Mutating a nanobody against a PTS EIIA type-2 domain

Our target is a PTS EIIA type-2 domain-containing protein from Thermodesulfobacteriota.

Target sequence: MKIRDLLLENCFFVDINVKDKWHFFKEIAECIAKEINLPAEKIEKALVERERLGTTAVGGGIAIPHSRLEGLEKIVIAVALSRQGFYFESLDKKPVHLVFVVLAPENESSLYLKTLAQLARILKQEDIKKRLINAQNIQEFKEVLAEVDREY

Starting nanobody, numbered sequentially along the chain: QVQLQESGGGLVQAGGSLRLSCTTSGLIASIDVMSWFRQAPGEEREFVGAIVLLYGFTDYADSVKGRFTISRDNAKNTFYLQMNSLKTEDTAVYYCAAGSEEPLGLLEGIGYWGQGTQVTVSS

All structures here are computed, as is every judgment of whether a change helps, harms or preserves binding; nothing is measured.

Candidate 1. Glu101Leu, applied to this nanobody, is predicted to yield a tighter binder. The glutamate, in CDR3, has no lasting contact with the target, whereas leucine rests against the target's Lys114, Ala117, Gln118 and Arg121. Lysine and arginine have long hydrocarbon stems, which probably make this helical patch greasier than its charges suggest. This becomes our working design.

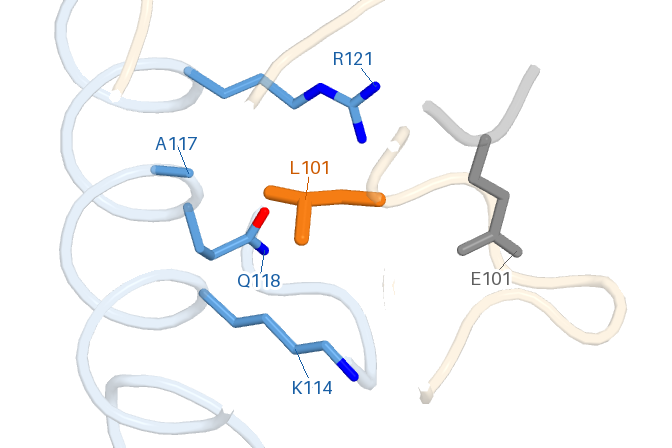
Glu101Leu beside target Lys114, Ala117, Gln118 and Arg121, with the old side chain gray, the new one orange and target residues blue. Dashes in these pictures mark polar contacts in a single prediction; the text counts only contacts that most of the models share.

Candidate 2. Relative to the working design, Tyr55Ala/Asp59Phe makes the predicted interaction weaker. Both positions are in CDR2. Tyr55 covers the target's Val58, Ile64 and Ala120, a patch alanine only grazes. Phe59 adds contact with target His66 and Leu116 but gives up the salt bridge to Arg68. Either loss could be responsible, and we keep neither mutation.

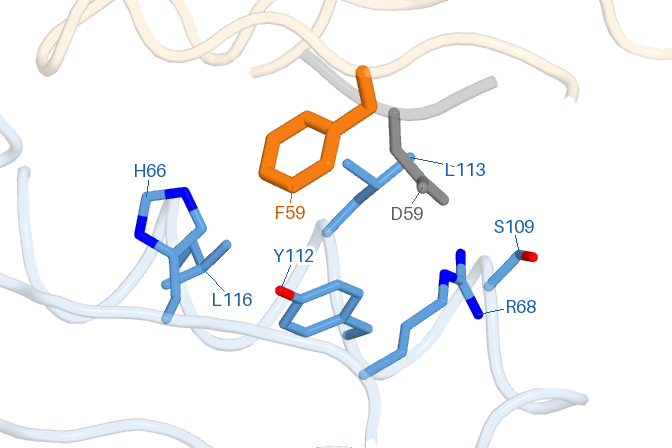
Asp59Phe with target His66, Arg68, Tyr112, Leu113 and Leu116.

Candidate 3. The Asp59Ser/Glu108Phe substitution sharply reduces predicted affinity. The variant cannot be placed reliably on the target, so we have only the old contacts to go on. Asp59 pairs with target Arg68, a charge serine cannot balance, while Glu108 in CDR3 merely brushes target Ser110 and Lys114. The aspartate is the likelier loss, though the pair leaves that open.

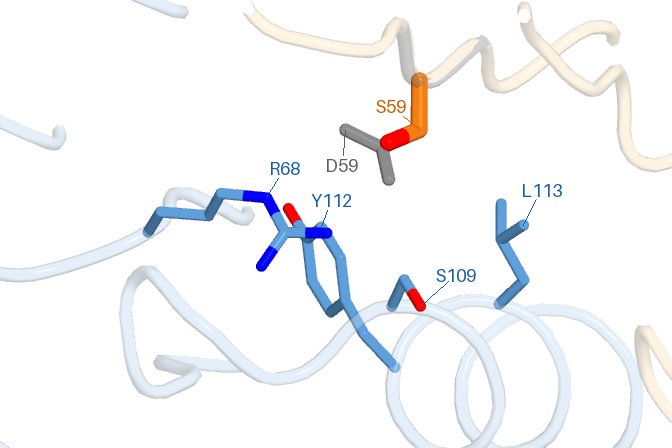
Asp59Ser overlaid on the earlier pose, near target Arg68, Tyr112 and Leu113.

Candidate 4. If Phe57Ser goes ahead, the working design is expected to remain by far the better binder. Phe57, in CDR2, sits among the target's Val58, Ile64, His66 and Leu116, and with serine no dependable pose emerges. This single mutation suggests that the ring is an anchor, filling a largely hydrophobic site that a small polar side chain cannot.

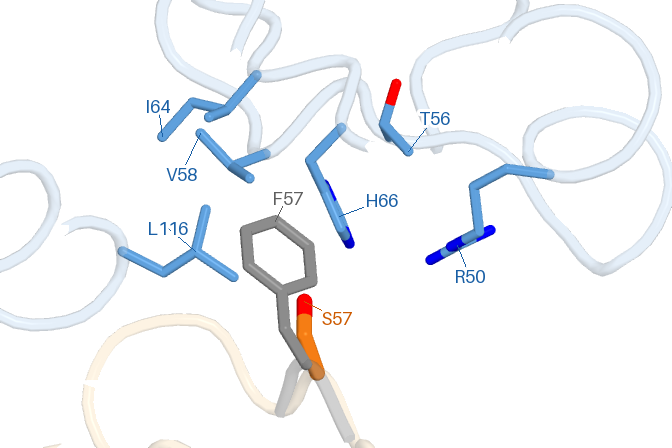
Phe57Ser overlaid on the earlier pose, near target Val58, Ile64, His66 and Leu116.

Candidate 5. In terms of binding, Val33Ile/Leu107Phe makes the nanobody superior to the working design, as modelled. In CDR1, valine just reaches target Ala117; the longer isoleucine settles against Leu113, Lys114 and Ala117. In CDR3, Leu107 skims the target, whereas Phe107 lies against its Lys114 and adds a backbone hydrogen bond to it. Both plausibly fill spare room, and we carry both forward.

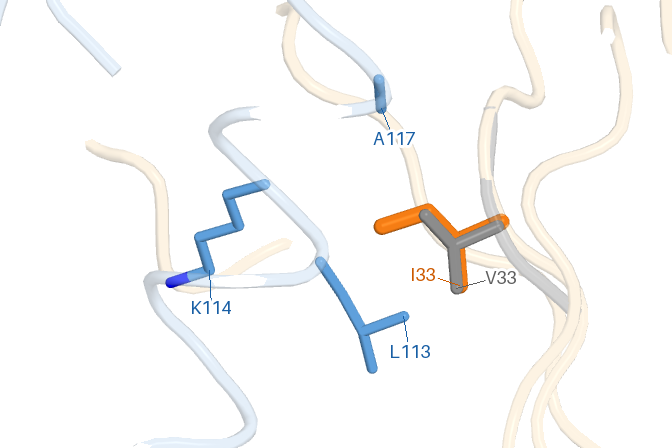
Val33Ile with target Leu113, Lys114 and Ala117.

Candidate 6. A note on Leu101Phe/Glu102Arg: predicted binding goes down steeply. Phe101 keeps the target's Lys114 and Gln118 but loses Ala117 and Arg121. Next door, Glu102 has a salt bridge to that same Arg121, while arginine finds no stable partner. Poorer fit and reversed charge may both contribute.

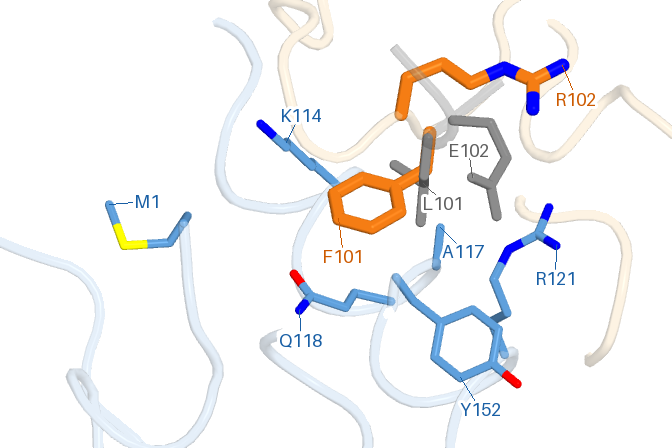
Leu101Phe/Glu102Arg with target Lys114, Ala117, Gln118 and Arg121.

Candidate 7. Val52Ile/Phe107Glu yields a binder predicted to be equivalent to the working design. Ile52, in CDR2, adds target Leu113 to valine's contacts with Leu116 and Ala117, and the binder's Leu104 picks up target Tyr152. However, Glu107 lets go of target Lys114, and the binder's Phe57 slips off target Leu116. Gains and losses may cancel; we stay with the working design.

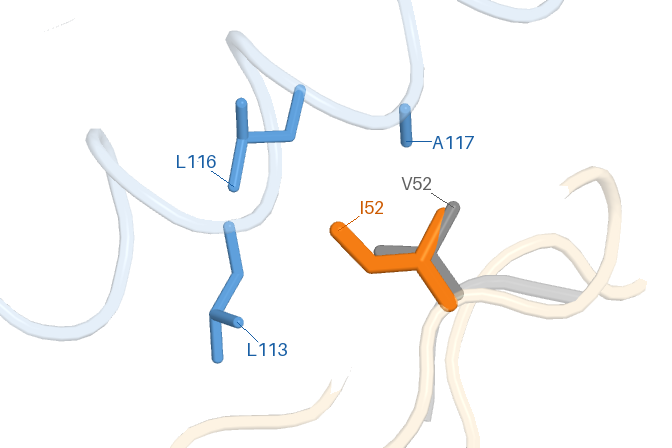
Val52Ile with target Leu113, Leu116 and Ala117.

Candidate 8. Compared with the working design, Ile33Leu/Phe57Tyr makes the computed interaction much weaker. Both mutations look conservative, yet the complex can no longer be modelled with confidence. Leucine branches differently from the isoleucine lying against target Leu113, Lys114 and Ala117, and tyrosine brings a hydroxyl into Phe57's mostly nonpolar site. We cannot tell which matters more.

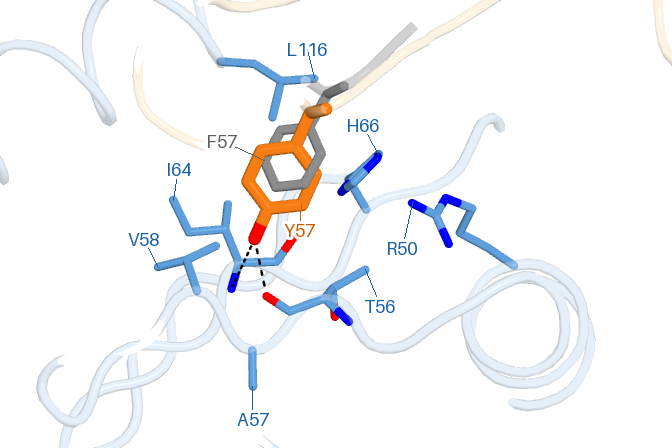
Phe57Tyr with target Val58, Ile64, His66 and Leu116.

Candidate 9. The Phe57Leu/Asp59Leu substitution lowers predicted affinity. Leu57 retains the target's His66 and Leu116 but falls short of Val58 and Ile64. Leu59 still meets target Tyr112 and Leu113 and adds Leu116, but cannot form the salt bridge to Arg68. Hydrophobicity alone apparently does not replace the combination of ring and charge.

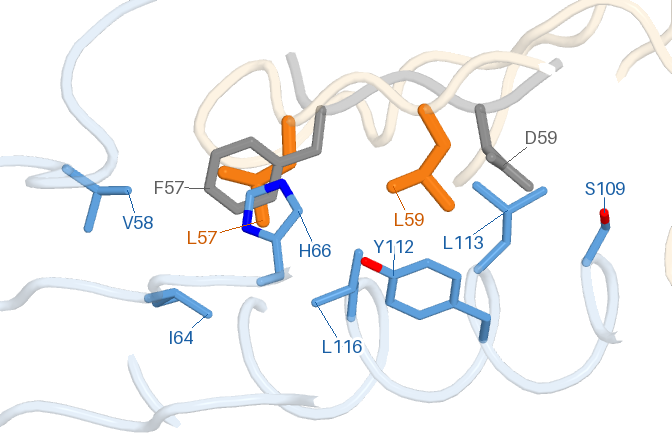
Phe57Leu/Asp59Leu with target Val58, Ile64, His66, Tyr112, Leu113 and Leu116.

Candidate 10. Should Tyr55Trp/Leu101Gln go ahead, the working design is predicted to stay well in front. Tryptophan keeps tyrosine's contacts and extends to target Leu119 and Leu123. But polar Gln101 loses leucine's seat on the helix, and the salt bridge from binder Glu102 to target Arg121 disappears. Those losses may outweigh the larger ring, which we have not seen on its own.

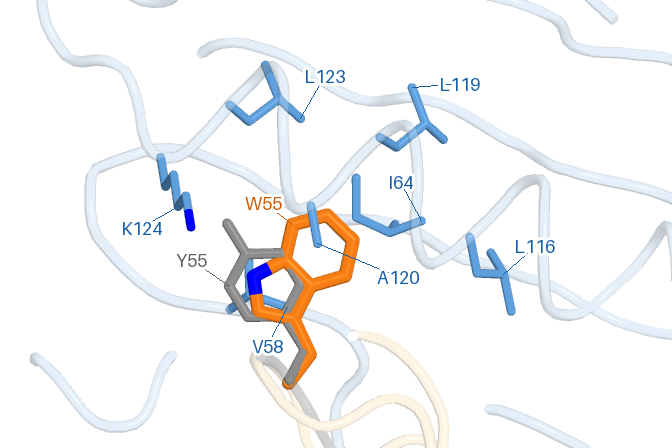
Tyr55Trp with target Val58, Ile64, Leu119, Ala120 and Leu123.

Candidate 11. As for binding, Tyr55Ile/Leu101Phe makes the modelled nanobody far inferior to the working design. Ile55 trades target Val58 for Leu116, and Phe101 loses target Gln118 while gaining a backbone hydrogen bond to Arg121. The whole pose shifts: CDR1 makes new polar contacts with target Lys124, but the binder's Ile33, Leu54 and Phe57 each lose some packing, which may be the greater cost.

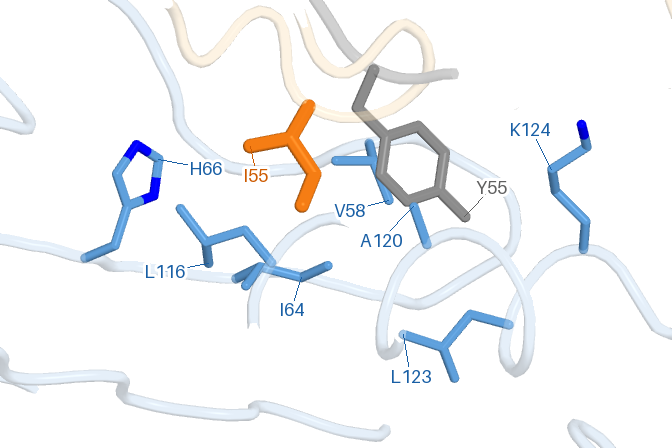
Tyr55Ile with target Val58, Ile64, Leu116 and Ala120.

Candidate 12. A note on Asp59Arg/Glu102Lys: computed binding drops a long way. No trustworthy pose is found. The original acids pair with the target's Arg68 and Arg121, so each mutation would put a positive charge opposite another. Repulsion is the natural inference.

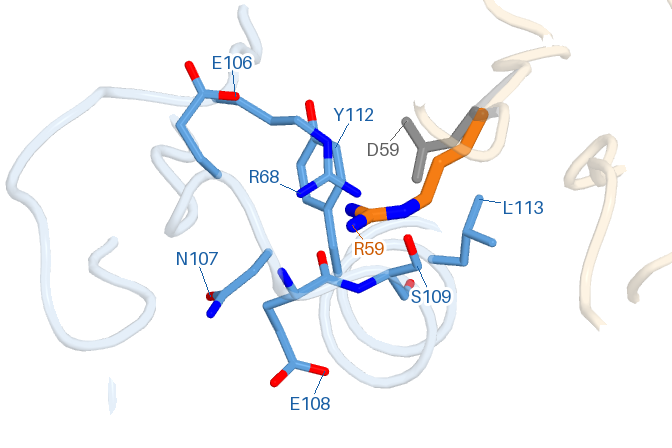
Asp59Arg overlaid on the earlier pose, near target Arg68, Tyr112 and Leu113.

Candidate 13. Pro103Gly/Gly105Asp, applied to the working design, yields a tighter binder in prediction. Gly105 only grazes target Glu151, whereas aspartate lies against target Lys114 and forms a salt bridge with it. Position 103 holds no steady contact either way, though glycine may let CDR3 rearrange. The binder's Phe107 now rests on target Ser109, Ser110 and Leu113. We adopt both mutations.

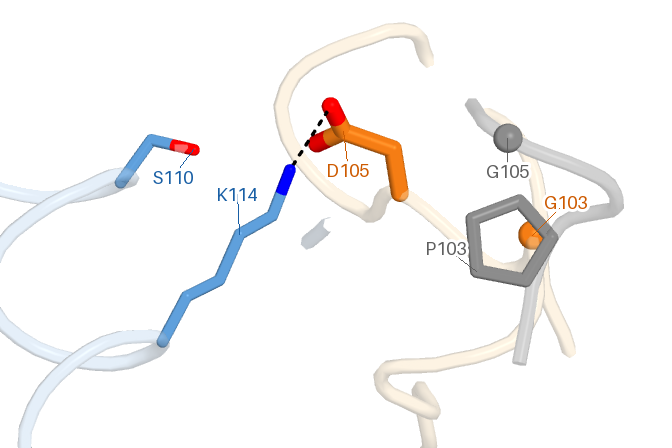
Pro103Gly/Gly105Asp with target Ser110 and Lys114.

Candidate 14. Against this new working design, Asp59Leu/Phe107Asn makes the predicted interaction weaker. Leu59 touches target Arg68 without balancing its charge, although the binder's Asp62 takes over the salt bridge. Asn107 abandons the ring's patch, and framework Phe47 also comes away from target Ser109 and Leu113. The replacement bridge seems insufficient to offset the lost packing.

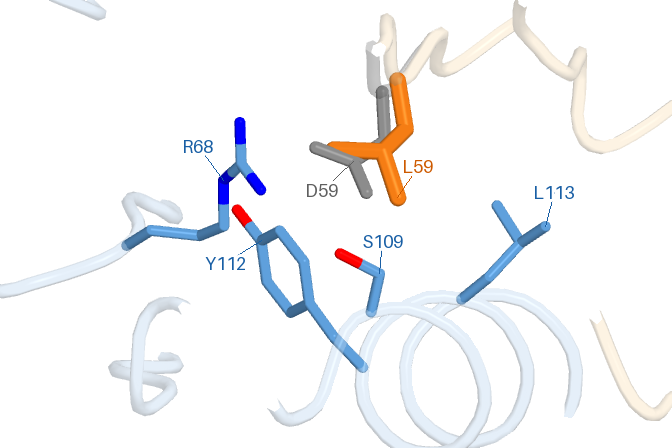
Asp59Leu with target Arg68, Ser109, Tyr112 and Leu113.

Candidate 15. The Ile33Phe/Phe107Lys substitution greatly reduces expected affinity. Phe33 keeps target Lys114 but loses Leu113 and Ala117, perhaps because the ring is too bulky for isoleucine's niche. Lys107 makes no lasting contact where phenylalanine did, and binder Asp105 loses its salt bridge to target Lys114.

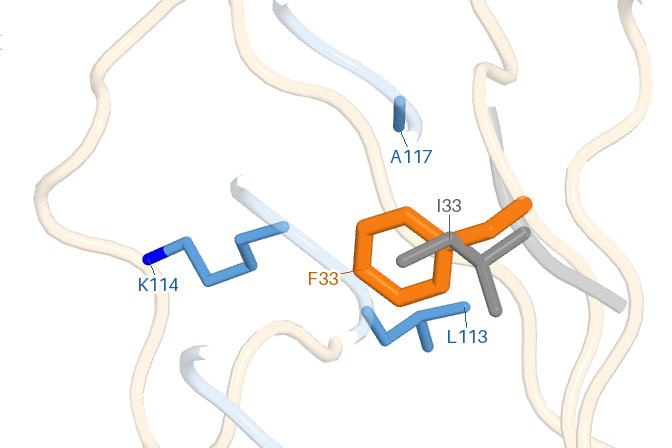
Ile33Phe with target Leu113, Lys114 and Ala117.

Candidate 16. If Leu101Phe goes ahead by itself, the working design is predicted to remain much the better binder. The ring keeps all of leucine's partners and adds target Tyr152, and new backbone hydrogen bonds appear elsewhere. Yet binder Glu102 and Asp105 lose their salt bridges, and Phe107 leaves target Leu113. The extra bulk probably disturbs the rest of CDR3, so we have to judge a side chain by its neighbors' contacts too.

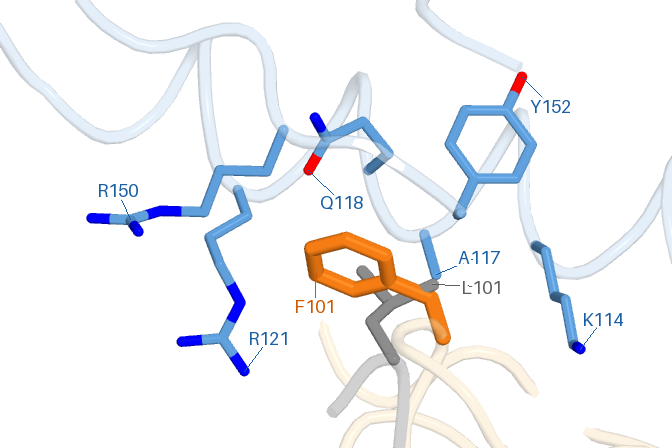
Leu101Phe with target Lys114, Ala117, Gln118, Arg121 and Tyr152.

Candidate 17. In binding terms, Glu102Arg/Phe107Leu is predicted to leave the nanobody inferior to the working design. Arg102 forfeits the salt bridge to target Arg121 and sits near the like-charged Arg150. Leu107 keeps target Ser109 and Ser110 but misses Leu113, and binder Phe47 again loses its hold. Both charge and reach may be at fault.

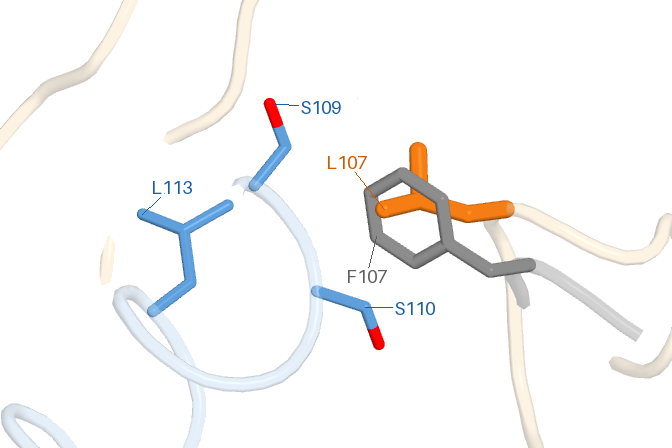
Phe107Leu with target Ser109, Ser110 and Leu113.

Candidate 18. A note on Phe57Pro/Asp59Tyr: predicted binding falls sharply. The variant has no credible placement. Proline removes the ring from the site around target Val58 and Ile64 and may distort the CDR2 backbone, while tyrosine removes the charge facing target Arg68.

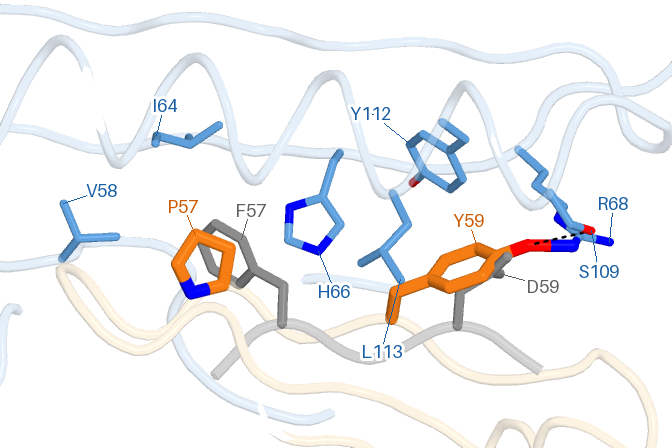
Phe57Pro/Asp59Tyr with target Val58, Ile64, His66 and Arg68.

Our best design is therefore candidate 13, carrying Val33Ile/Glu101Leu/Pro103Gly/Gly105Asp/Leu107Phe. It is predicted to bind far better than the starting nanobody, through a confidently modelled interface.

Final sequence: QVQLQESGGGLVQAGGSLRLSCTTSGLIASIDIMSWFRQAPGEEREFVGAIVLLYGFTDYADSVKGRFTISRDNAKNTFYLQMNSLKTEDTAVYYCAAGSLEGLDLFEGIGYWGQGTQVTVSS

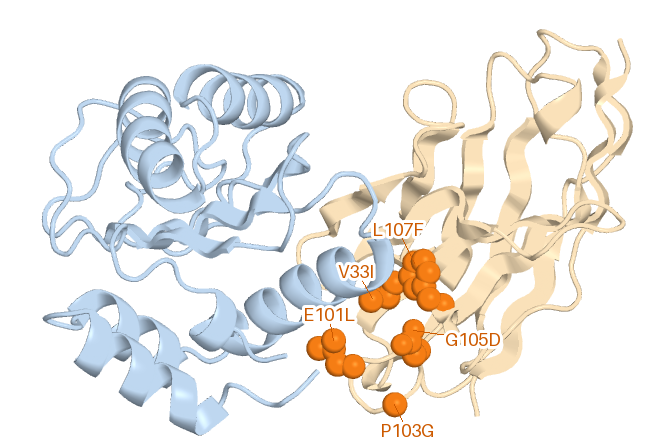
The whole final complex, with the target pale blue, the binder pale orange and side chains that differ from the start as orange spheres.

So what does this target want? The predictions favor well-fitted hydrophobic side chains along its helical face from Ser109 to Lys124. The binder supplies Ile33 and Leu101 there, supported by Phe47, Ala50, Val52 and Leu54, with Phe107 covering target Leu113 once CDR3 carries Gly103 and Asp105. Beside that face, the patch at target Val58 and Ile64 suits the aromatic Tyr55 and Phe57. The predictions also favor acids opposite the target's positive charges: Asp59 for Arg68, Asp105 for Lys114, and Glu102 and Asp32 for Arg121.

They argue against serine at binder position 57 and phenylalanine at 101, the clearest cases because each is tested alone. Paired mutations also caution against removing the acid at 59, reversing the charge at 102, or replacing Ile33 or Tyr55. Above all, avoid extra contacts that come at the cost of the surrounding packing and salt bridges.